The binder covered a broad surface on a DUF3558 domain-containing protein from Streptomyces marincola, spanning several strands, their neighbouring loops and a short helical stretch. It was a 65-residue minibinder that met this surface with its N-terminal loop and its first and third helices.

Target sequence: MTAYRSFSRSGAPILLGLAVLLTACSGDDTNYAIPAEICETAIAPETLQVLLPPGDEFEAASAPVSTTVTCEVSIDSRLYIDITGYAVVGALDPSEHARALQLENSVEENWGVGMPAVLADKGALVSLPCGAGDGTDAMLVQILVIGDHVPENERRQRVTDFTRSYVTGLAEQLDCDARPASAGPT

Starting binder sequence: MFLVIDDPELGLEIFSRAYELFEEQGDDADFDEIFDRVKKEYPDADEEFIRFLIKNAYKAILANQ

Predicted complex (target, then binder):
């Protein structure tokens, strides 16, 4: 109980000081900081920052007792990023699943051997050739970006940048050598 | 234990059916009712597999709003 109240009255932790620098009387307040790790996966915080709205409270949480990789990112208790990874046997072309998700303005990219990606305005699907250590061969990583706060002309690029960052961190977490290759021109 | 997808055509079919049901019900969607309908239509499918796909379909609905 007291820790929540003490957190709000504690002297300026470095993270709170950074939030002050972002609010030069623009009228939109971002009063949270993005950690370098979400749901045990390392990320580049700047790639996540640009997908999230202004607000006060950042939360990244996994579903309890999950049999899949999950990470739900919320601002002020509203979901904005949903990440689901699940193991597959063999190879799965993400384009069929992307069509079922009805992701608009999608493009297909090849992120290296065995790593096809579908990148869209509202999300991404990547087949990461990293098994879960249980006889599976790949992890289908699904990223969904919820809400209208990201400008349409920047949306797919921002989704792409975050997806590369997350998949890189996930591969490290899985002790897997696969990494997204340098993308060709978008 | 990871949820393993070893029948991707069935998975896509169930996902698509759940997505349709969420579109029909809109903001008043009832997860338990959707599960009951999907399970009746796919009685041999694993219940945890169905629930995963229904949750995934809902998240896709949210992303596409």
């Amino acid at each position: 109980m007291t820790a929540y109240r003490s957190f709000s009255r504690s002297g300026a932790p470095i993270l709170l000081g950074l939030a002050v620098l972002l609010t030069a009387c623009s009228g939109d307040d971002t009063n949270y900081a993005i950690p370098a790790e979400i749901c045990e996966t390392a990320i580049a915080p700047e790639t996540l920052q640009v997908l999230l709205p202004p607000g006060d409270e950042f939360e990244a949480a996994s579903a309890p007792v999950s049999t899949t990789v999950t990470c739900e990112v919320s601002i002020d208790s509203r979901l904005y990023i949903d990440i689901t990874g699940y193991a597959v046997v063999g190879a799965l072309d993400p384009s069929e699943h992307a069509r079922a998700l009805q992701l608009e303005n999608s493009v297909e990219e090849n992120w290296g051997v065995g790593m096809p990606a579908v990148l869209a305005d509202k999300g991404a699907l990547v087949s990461l050739p990293c098994g879960a250590g249980d006889g599976t061969d790949a992890m289908l990583v699904q990223i969904l970006v919820i809400g209208d706060h990201v400008p349409e002309n920047e949306r797919r690029q921002r989704v792409t940048d975050f997806t590369r960052s997350y998949v890189t961190g996930l591969a490290e977490q899985l002790d897997c050598d696969a990494r997204p290759a340098s993308a060709g021109p978008t | 234990m990871f949820l393993v997808i070893d029948d991707p055509e069935l998975g896509l079919e169930i996902f698509s059916r759940a997505y349709e049901l969420f579109e029909e019900q809109g903001d008043d969607a009832d997860f338990d009712e959707i599960f009951d309908r999907v399970k009746k239509e796919y009685p041999d499918a694993d219940e945890e597999f169905i629930r995963f796909l229904i949750k995934n379909a809902y998240k896709a609905i949210l992303a596409n709003q």

Nothing here was measured: every structure and every effect on binding is a computed prediction. Each mutant was made from the baseline, the best design up to that point, and compared with it. Edited residues always belong to the binder.

## Mutant 1: positions 4, 63 and 65

With Val4 to Phe, Ala63 to Gly and Gln65 to Asn, predicted binding appeared diminished. Loop residue Val4 had rested on target Thr136 and third-helix Ala63 on target Leu144, while Gln65 had only grazed the surface. The mutant could not be placed reliably, so its contacts were unknown. Glycine removes a packing methyl group and tends to loosen helices, which may have contributed.

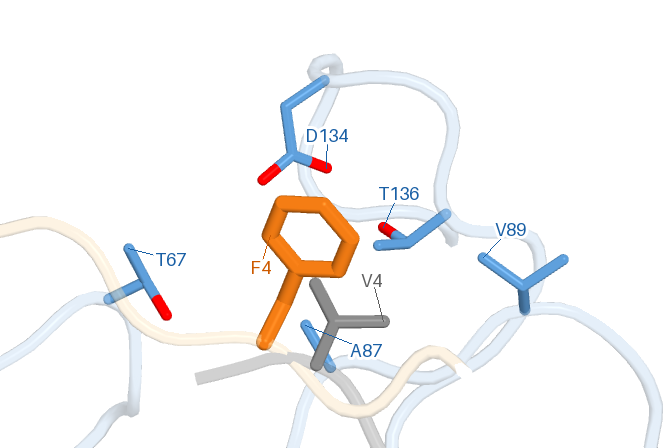
Val4 to Phe near target Ala87, Val89 and Thr136, with the old side chain gray, the new one orange and target residues blue. Only one of the repeated predictions is pictured each time, with dashes for its possible hydrogen bonds; the text goes by what most predictions agree on, which may be fewer bonds.

## Mutant 2: positions 5, 55 and 60

Ile5 to Gly, Lys55 to Glu and Ala60 to Arg gave a predicted loss of affinity. Ile5 had packed against target Tyr86 and Val88 and made a backbone hydrogen bond to target Ala87. Lys55 and Ala60, in the third helix, had made only glancing contact. No dependable model of the complex emerged. Plausibly, glycine gave up useful packing, or Glu55 was repelled by nearby target Glu72.

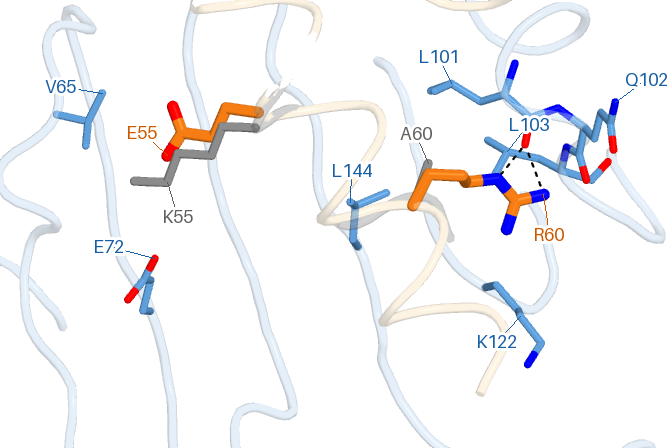
Ala60 to Arg and Lys55 to Glu, with target Glu72, Leu101 and Leu144.

## Mutant 3: positions 3, 16, 55 and 59

Following Leu3 to Ile, Ser16 to Ala, Lys55 to Arg and Lys59 to Arg, the target was predicted to be bound better than by the baseline. Where Lys55 had hardly reached the surface, Arg55 formed salt bridges with target Glu72 and Asp82 and a hydrogen bond to target Thr84. Arg59 kept the lysine's salt bridges to the same acids and added packing on target Leu79. Arginine's broad, charged tip can bridge neighbouring carboxylates, a likely advantage here. Ile3 also added a backbone hydrogen bond to target Ala87, while Ala16 made no lasting contact. All four edits were carried forward, their individual shares unknown.

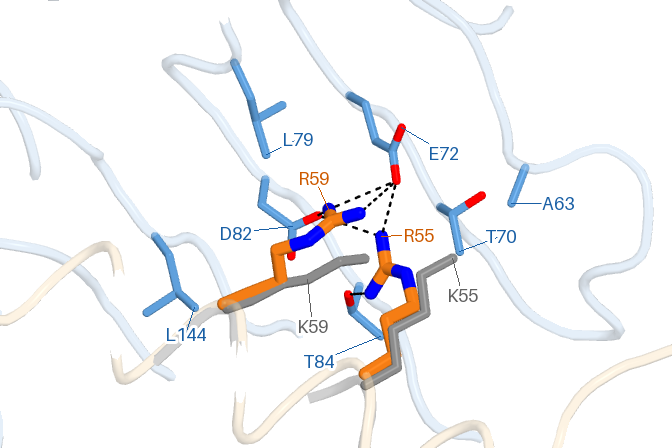
Lys59 to Arg and Lys55 to Arg, with target Glu72, Leu79, Asp82 and Thr84.

## Mutant 4: positions 3, 19, 48 and 60

In the presence of Ile3 to Pro, Tyr19 to Leu, Glu48 to Lys and Ala60 to Pro, computed binding was greatly diminished. Ile3 had hydrogen-bonded through its backbone to target Thr67 and Ala87, Tyr19 had leaned on target Gln102, and the other two had scarcely engaged. The new binding position was uncertain. Proline lacks a backbone NH, so it could have disturbed either the loop's hydrogen bonding or the third helix.

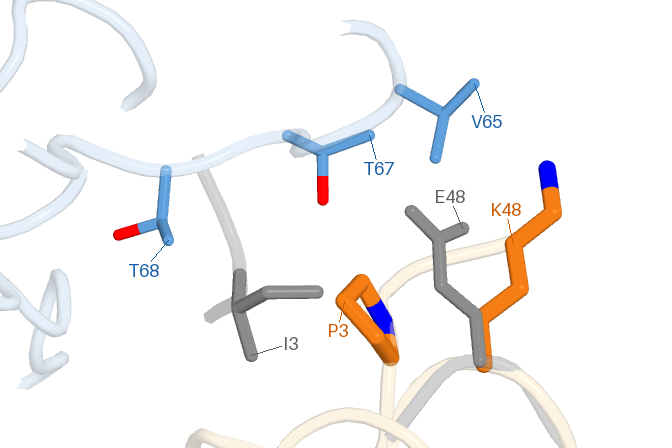
Ile3 to Pro and Glu48 to Lys, laid onto the baseline's pose, near target Val65, Thr67 and Thr68.

## Mutant 5: positions 5 and 63

Ile5 to Tyr with Ala63 to Lys brought a large predicted loss of affinity. Ile5 had packed on target Tyr86, with backbone bonds to target Ala87 and Val89, and Ala63 had sat against target Leu144. The mutant's placement was too uncertain to read contacts from. Both edits brought polar groups to nonpolar contacts, and either could have been responsible.

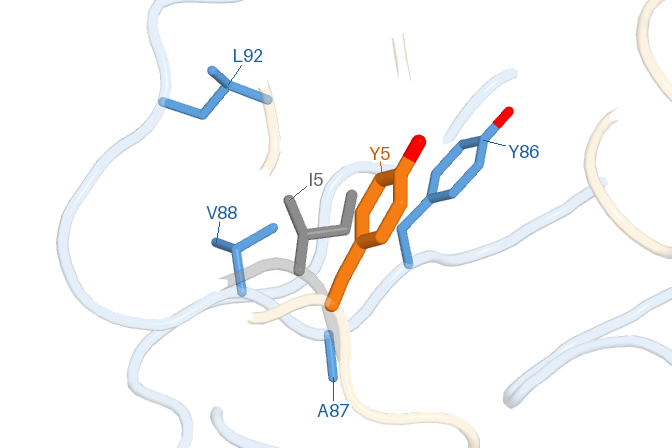
Ile5 to Tyr beside target Tyr86, Ala87, Val88 and Leu92.

## Mutant 6: positions 3 and 15

After Ile3 to Val and Phe15 to Tyr, the target was expected to be bound less well than by the baseline. Val3 kept the isoleucine's backbone bonds and its packing on target Thr67 and Thr68. In the first helix, Tyr15 lay on target Ala100 and Leu101 just as the phenylalanine had. The contacts did not explain the loss.

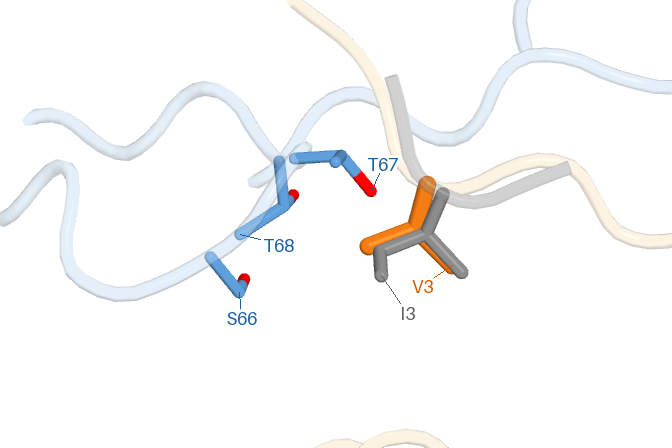
Ile3 to Val beside target Ser66, Thr67 and Thr68.

## Mutant 7: positions 1, 2 and 15

With Met1 to Gln, Phe2 to Asn and Phe15 to Thr, predicted binding appeared greatly enhanced. Met1 had made a backbone bond to target Thr68, and Phe2 had spread over target Thr68, Val69, Ala87, Ala132 and Met139. Gln1 now only brushed target Ser66, and Asn2 rested on target Thr67. The smaller Thr15 still reached target Ala100 and Leu101.

Nearby, binder Ile3 left target Thr68 to pack on and hydrogen-bond with target Ser66, and binder Val4 settled on target Ala87. Shedding bulk may have let the loop seat more favorably despite the packing it gave up, though no edit was tested alone. This mutant became the baseline.

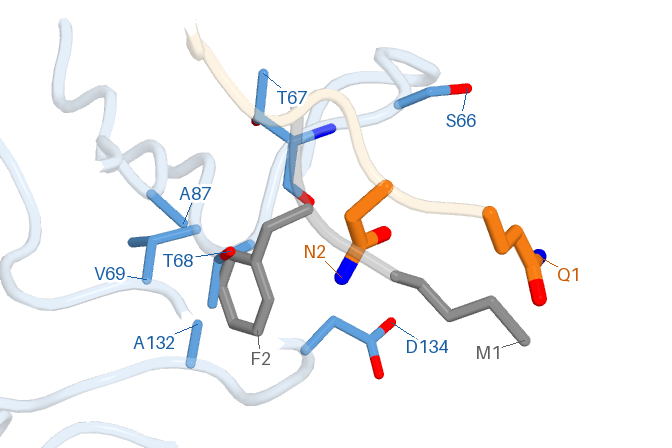
Phe2 to Asn and Met1 to Gln, with target Ser66, Thr67, Thr68 and Val69.

## Mutant 8: positions 12 and 57

Leu12 to Gln and Ala57 to Trp produced a large predicted drop in affinity. First-helix Leu12 had packed on target Glu96 and His97, which Gln12 merely skimmed. Trp57 reached target Leu101 no better than alanine had. Binder Val4 and Thr15 also lost packing. The target's helix seemed to prefer a nonpolar partner, although the tryptophan may instead have strained the binder's fold.

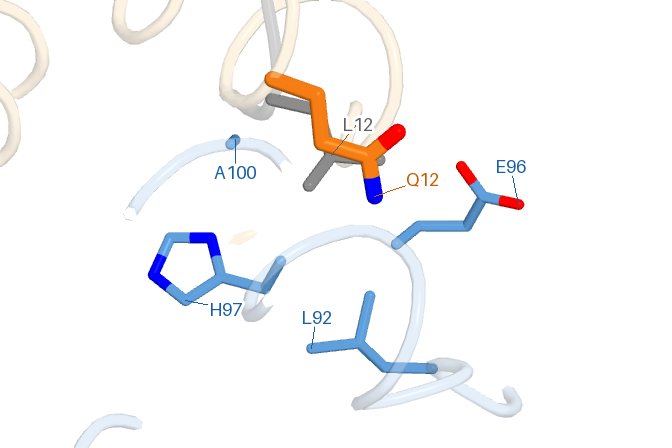
Leu12 to Gln facing target Leu92, Glu96, His97 and Ala100.

## Mutant 9: positions 63 and 64

Following Ala63 to Phe and Asn64 to Tyr, the target was predicted to be bound far worse than by the baseline. Phe63 extended beyond target Leu144 to target Leu79, Tyr80, Ile146 and their neighbours. Asn64 had hydrogen-bonded to the backbone of target Leu101 and Gln102; Tyr64 bonded to target Gln102 and Glu104 and added packing. However, binder Asn2, Ile3 and Val4 all lost contacts. Bulk at one end of the interface may have unseated the other.

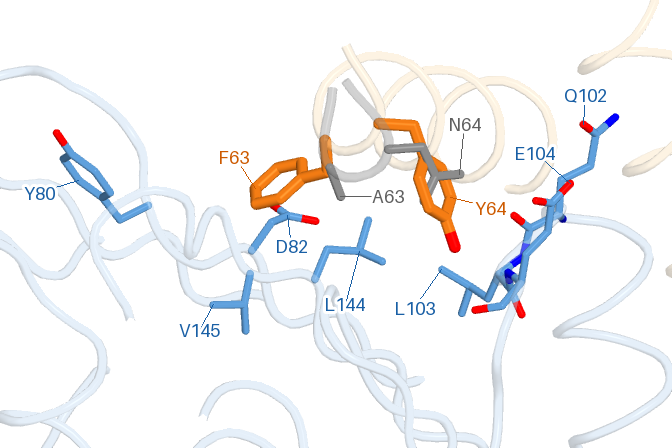
Ala63 to Phe and Asn64 to Tyr, with target Tyr80, Gln102, Glu104 and Leu144.

## Mutant 10: positions 4, 52, 59 and 64

In the presence of Val4 to Ile, Phe52 to Met, Arg59 to Lys and Asn64 to Phe, modelled binding fell sharply. Ile4 touched target Thr136 instead of Ala87. Third-helix Phe52 had covered target Val65, Thr67, Thr84 and Tyr86, whereas Met52 met only target Thr68 and Tyr86. Lys59 kept its salt bridges but lost target Leu79, and Phe64 traded hydrogen bonds for packing. Binder Arg55 also lost its salt bridge to target Asp82. Several setbacks may have added up.

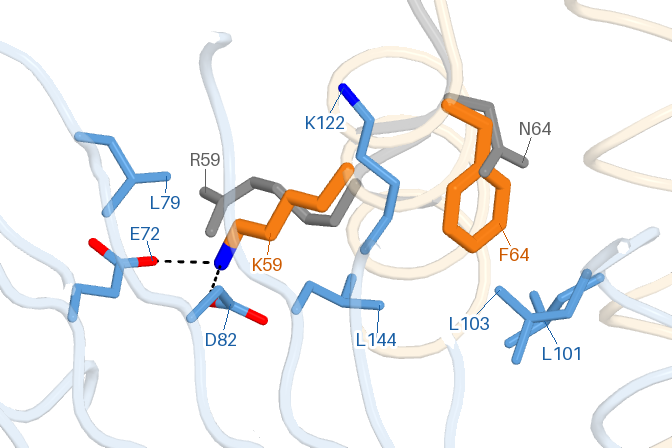
Arg59 to Lys and Asn64 to Phe, with target Glu72, Leu79, Asp82 and Leu101.

## Mutant 11: positions 5 and 6

Ile5 to Trp with Asp6 to Arg gave a predicted gain in affinity. Trp5 preserved the backbone bonds to target Ala87 and Val89 and the packing on target Tyr86 and Val88, while its larger ring also reached target Leu92 and His97. Arg6 stayed on target Val89 and added a salt bridge to target Asp134. Wider nonpolar coverage and a complementary charge were both plausible causes, and the pair was carried forward.

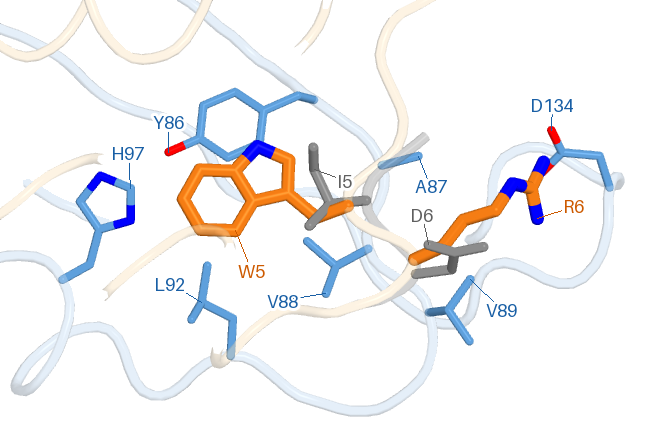
Ile5 to Trp and Asp6 to Arg, with target Tyr86, Val88, Leu92, His97 and Asp134.

## Mutant 12: positions 4 and 19

After Val4 to Met and Tyr19 to Glu, the target was expected to be held more weakly than by the baseline. Met4 kept target Ala87 but exchanged target Thr136 for Val89 and Asp134. Glu19 replaced the tyrosine's packing on target Leu101 and Gln102 with a hydrogen bond to the latter. Binder Thr15 and Ala16 lost packing too, suggesting that the first helix sat less snugly.

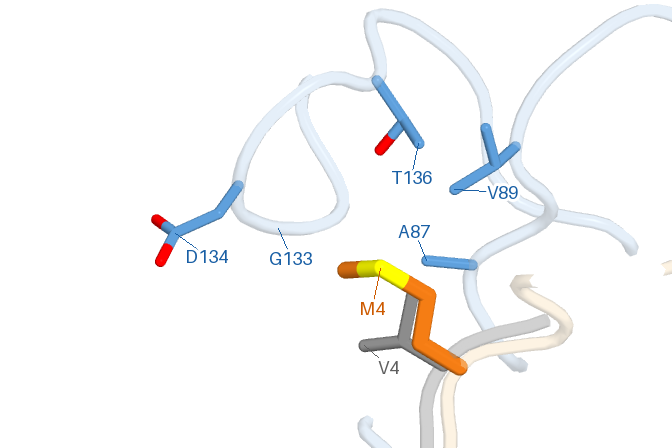
Val4 to Met among target Ala87, Val89, Asp134 and Thr136.

## Mutant 13: positions 1, 3, 52 and 64

With Gln1 to Arg, Ile3 to Val, Phe52 to Met and Asn64 to His, predicted binding appeared reduced. Arg1 gained a backbone hydrogen bond to target Ser66, and His64 preserved the asparagine's hydrogen bonds. But Val3 no longer packed on target Thr67, and Met52 retained only target Tyr86. As in mutant 10, methionine covered less than the flat phenyl ring, one possible cause.

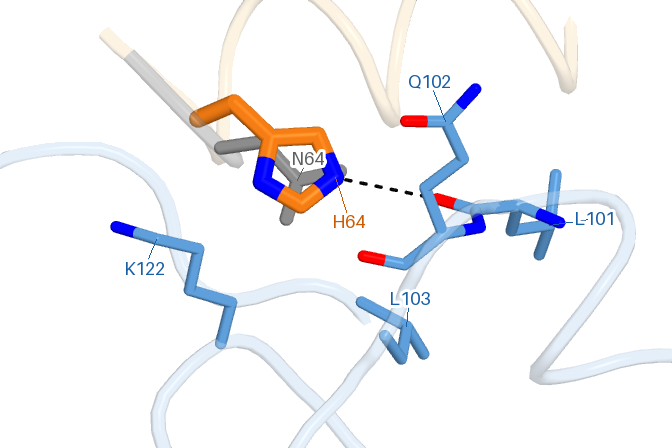
Asn64 to His beside target Leu101, Gln102, Leu103 and Lys122.

## Mutant 14: positions 5 and 19

Trp5 to Ile and Tyr19 to Thr led to a predicted loss of affinity. Ile5 kept the backbone bonds but fell short of target Leu92 and His97. Thr19 retained the tyrosine's packing partners and added a hydrogen bond to the backbone of target Ala100. Binder Ile3 also let go of target Ser66. The result was consistent with tryptophan's reach mattering, without isolating it.

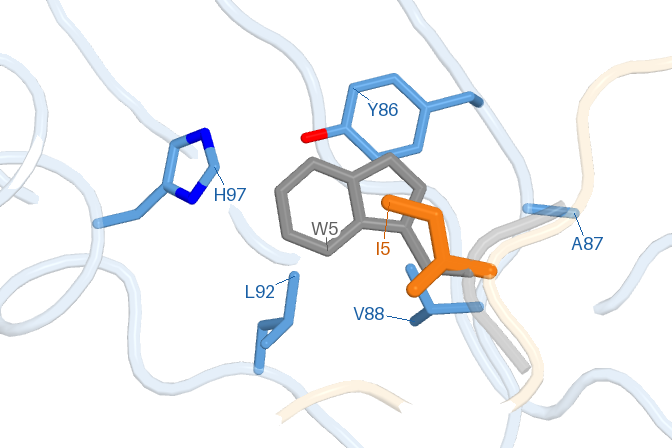
Trp5 to Ile, with target Tyr86, Val88, Leu92 and His97.

## Mutant 15: positions 2, 6, 16 and 55

Following Asn2 to Phe, Arg6 to Asn, Ala16 to Leu and Arg55 to Tyr, the target was predicted to be bound much less tightly than by the baseline. Phe2 left target Thr67 for the patch around target Val69 and Met139, and Leu16 touched target Ala100 as alanine had. Asn6 lost the salt bridge to target Asp134. Tyr55 made no stable contact, leaving target Glu72, Asp82 and Thr84 without that partner. Removing charge pairs probably outweighed any new packing.

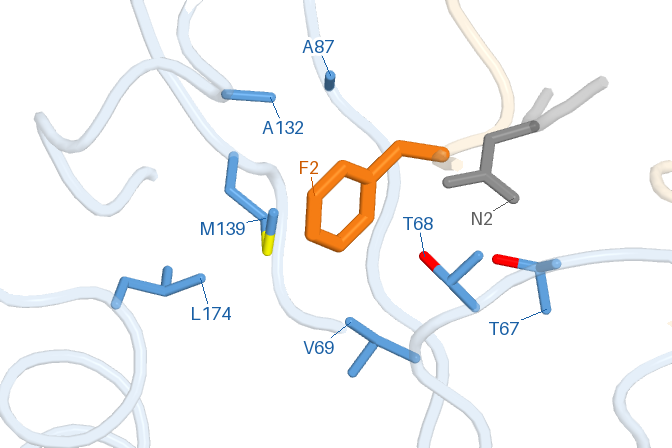
Asn2 to Phe, with target Thr67, Val69, Ala132 and Met139.

## Mutant 16: positions 1, 2, 9 and 15

In the presence of Gln1 to Asn, Asn2 to Phe, Glu9 to Lys and Thr15 to His, computed binding was greatly weakened. Asn1 remained marginal, His15 kept the threonine's partners, and Lys9 gained a salt bridge to target Glu96 where glutamate had made no regular contact. Phe2 again moved to target Val69, Ala132 and Met139, while binder Ile3 switched its backbone bond from target Ser66 to Ala87. This partly reversed the loop shift of mutant 7 and may have been costly, as may the packing lost by binder Ala16 and Tyr19.

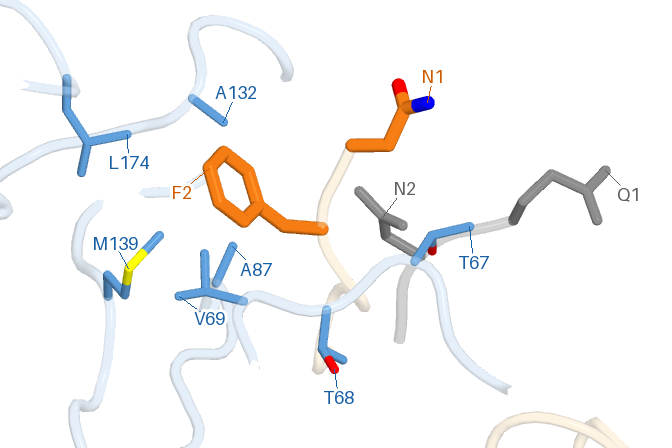
Asn2 to Phe and Gln1 to Asn, with target Thr67, Thr68, Val69 and Met139.

## Mutant 17: positions 3 and 63

Ile3 to His with Ala63 to Met caused a large predicted loss of affinity. His3 abandoned the isoleucine's hold on target Ser66 and Thr67, and binder Asn2, Val4 and Trp5 each lost packing. Met63 reached past target Leu144 to target Leu103 and Lys122. As in mutant 9, a larger residue 63 accompanied a loosened loop, though here the histidine could have been the cause.

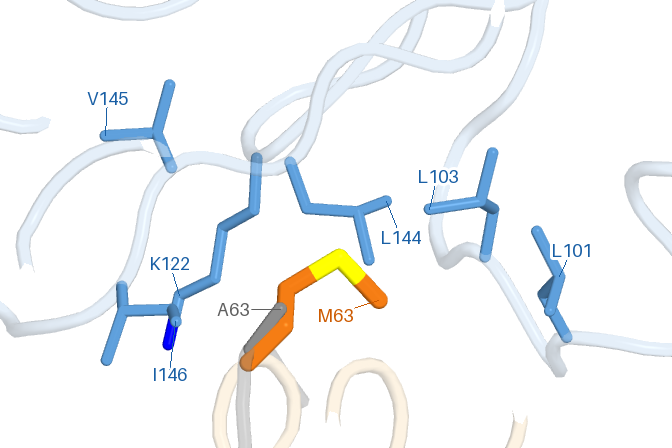
Ala63 to Met among target Leu103, Lys122 and Leu144.

## Mutant 18: positions 5, 8 and 55

After Trp5 to Leu, Pro8 to Arg and Arg55 to His, the target was expected to be bound worse than by the baseline. Leu5 missed target Leu92 and His97. At the start of the first helix, Arg8 gave up proline's contact with target Val88 but gained a salt bridge to target Glu96. His55, shorter and mostly uncharged, only grazed target Glu72 and Asp82. The new charge pair apparently could not make up for what was lost.

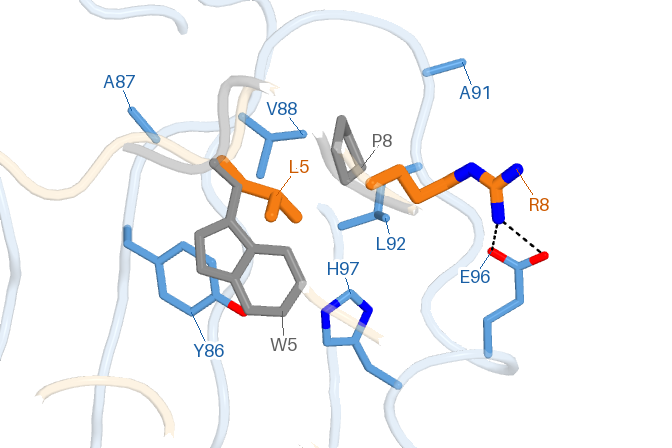
Trp5 to Leu and Pro8 to Arg, with target Val88, Leu92, Glu96 and His97.

## What the predictions favored

The best design was mutant 11, which included the edits of mutants 3 and 7. It had a confidently modelled interface and was predicted to bind far better than the starting binder.

Final binder sequence: QNIVWRDPELGLEITARAYELFEEQGDDADFDEIFDRVKKEYPDADEEFIRFLIRNAYRAILANQ

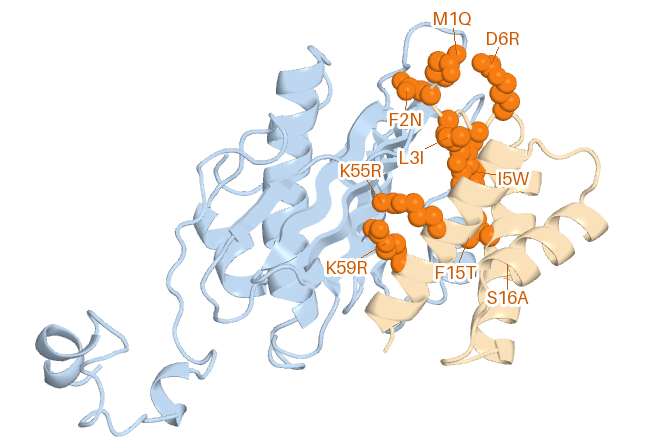
The final complex, with the target pale blue, the binder pale orange and side chains that differ from the start as orange spheres.

Because edits always came in groups, these preferences were inferred. In the binder's loop, the predictions favored a small polar residue at position 2, isoleucine at 3 against target Ser66 and Thr67, and valine at 4. They favored tryptophan at 5, spanning target Tyr86, Val88, Leu92 and His97 while its backbone paired with target Ala87 and Val89, and arginine at 6 facing target Asp134.

In the binder's first helix, they favored Leu12, compact Thr15 and Ala16, and Tyr19 along the target's surface from Leu92 to Gln102. In the third helix, they favored Phe52 over target Thr84 and Tyr86, arginines at 55 and 59 against target Glu72 and Asp82, alanine at 63 against target Leu144, and Asn64 bonding to the backbone of target Leu101 and Gln102.

The predictions argued against restoring Phe2, adding bulk at binder positions 63 and 64, removing the positive charge at 55, and introducing glycine or proline at the interface. Extra contacts generally did not pay when they came with a looser hold by the N-terminal loop.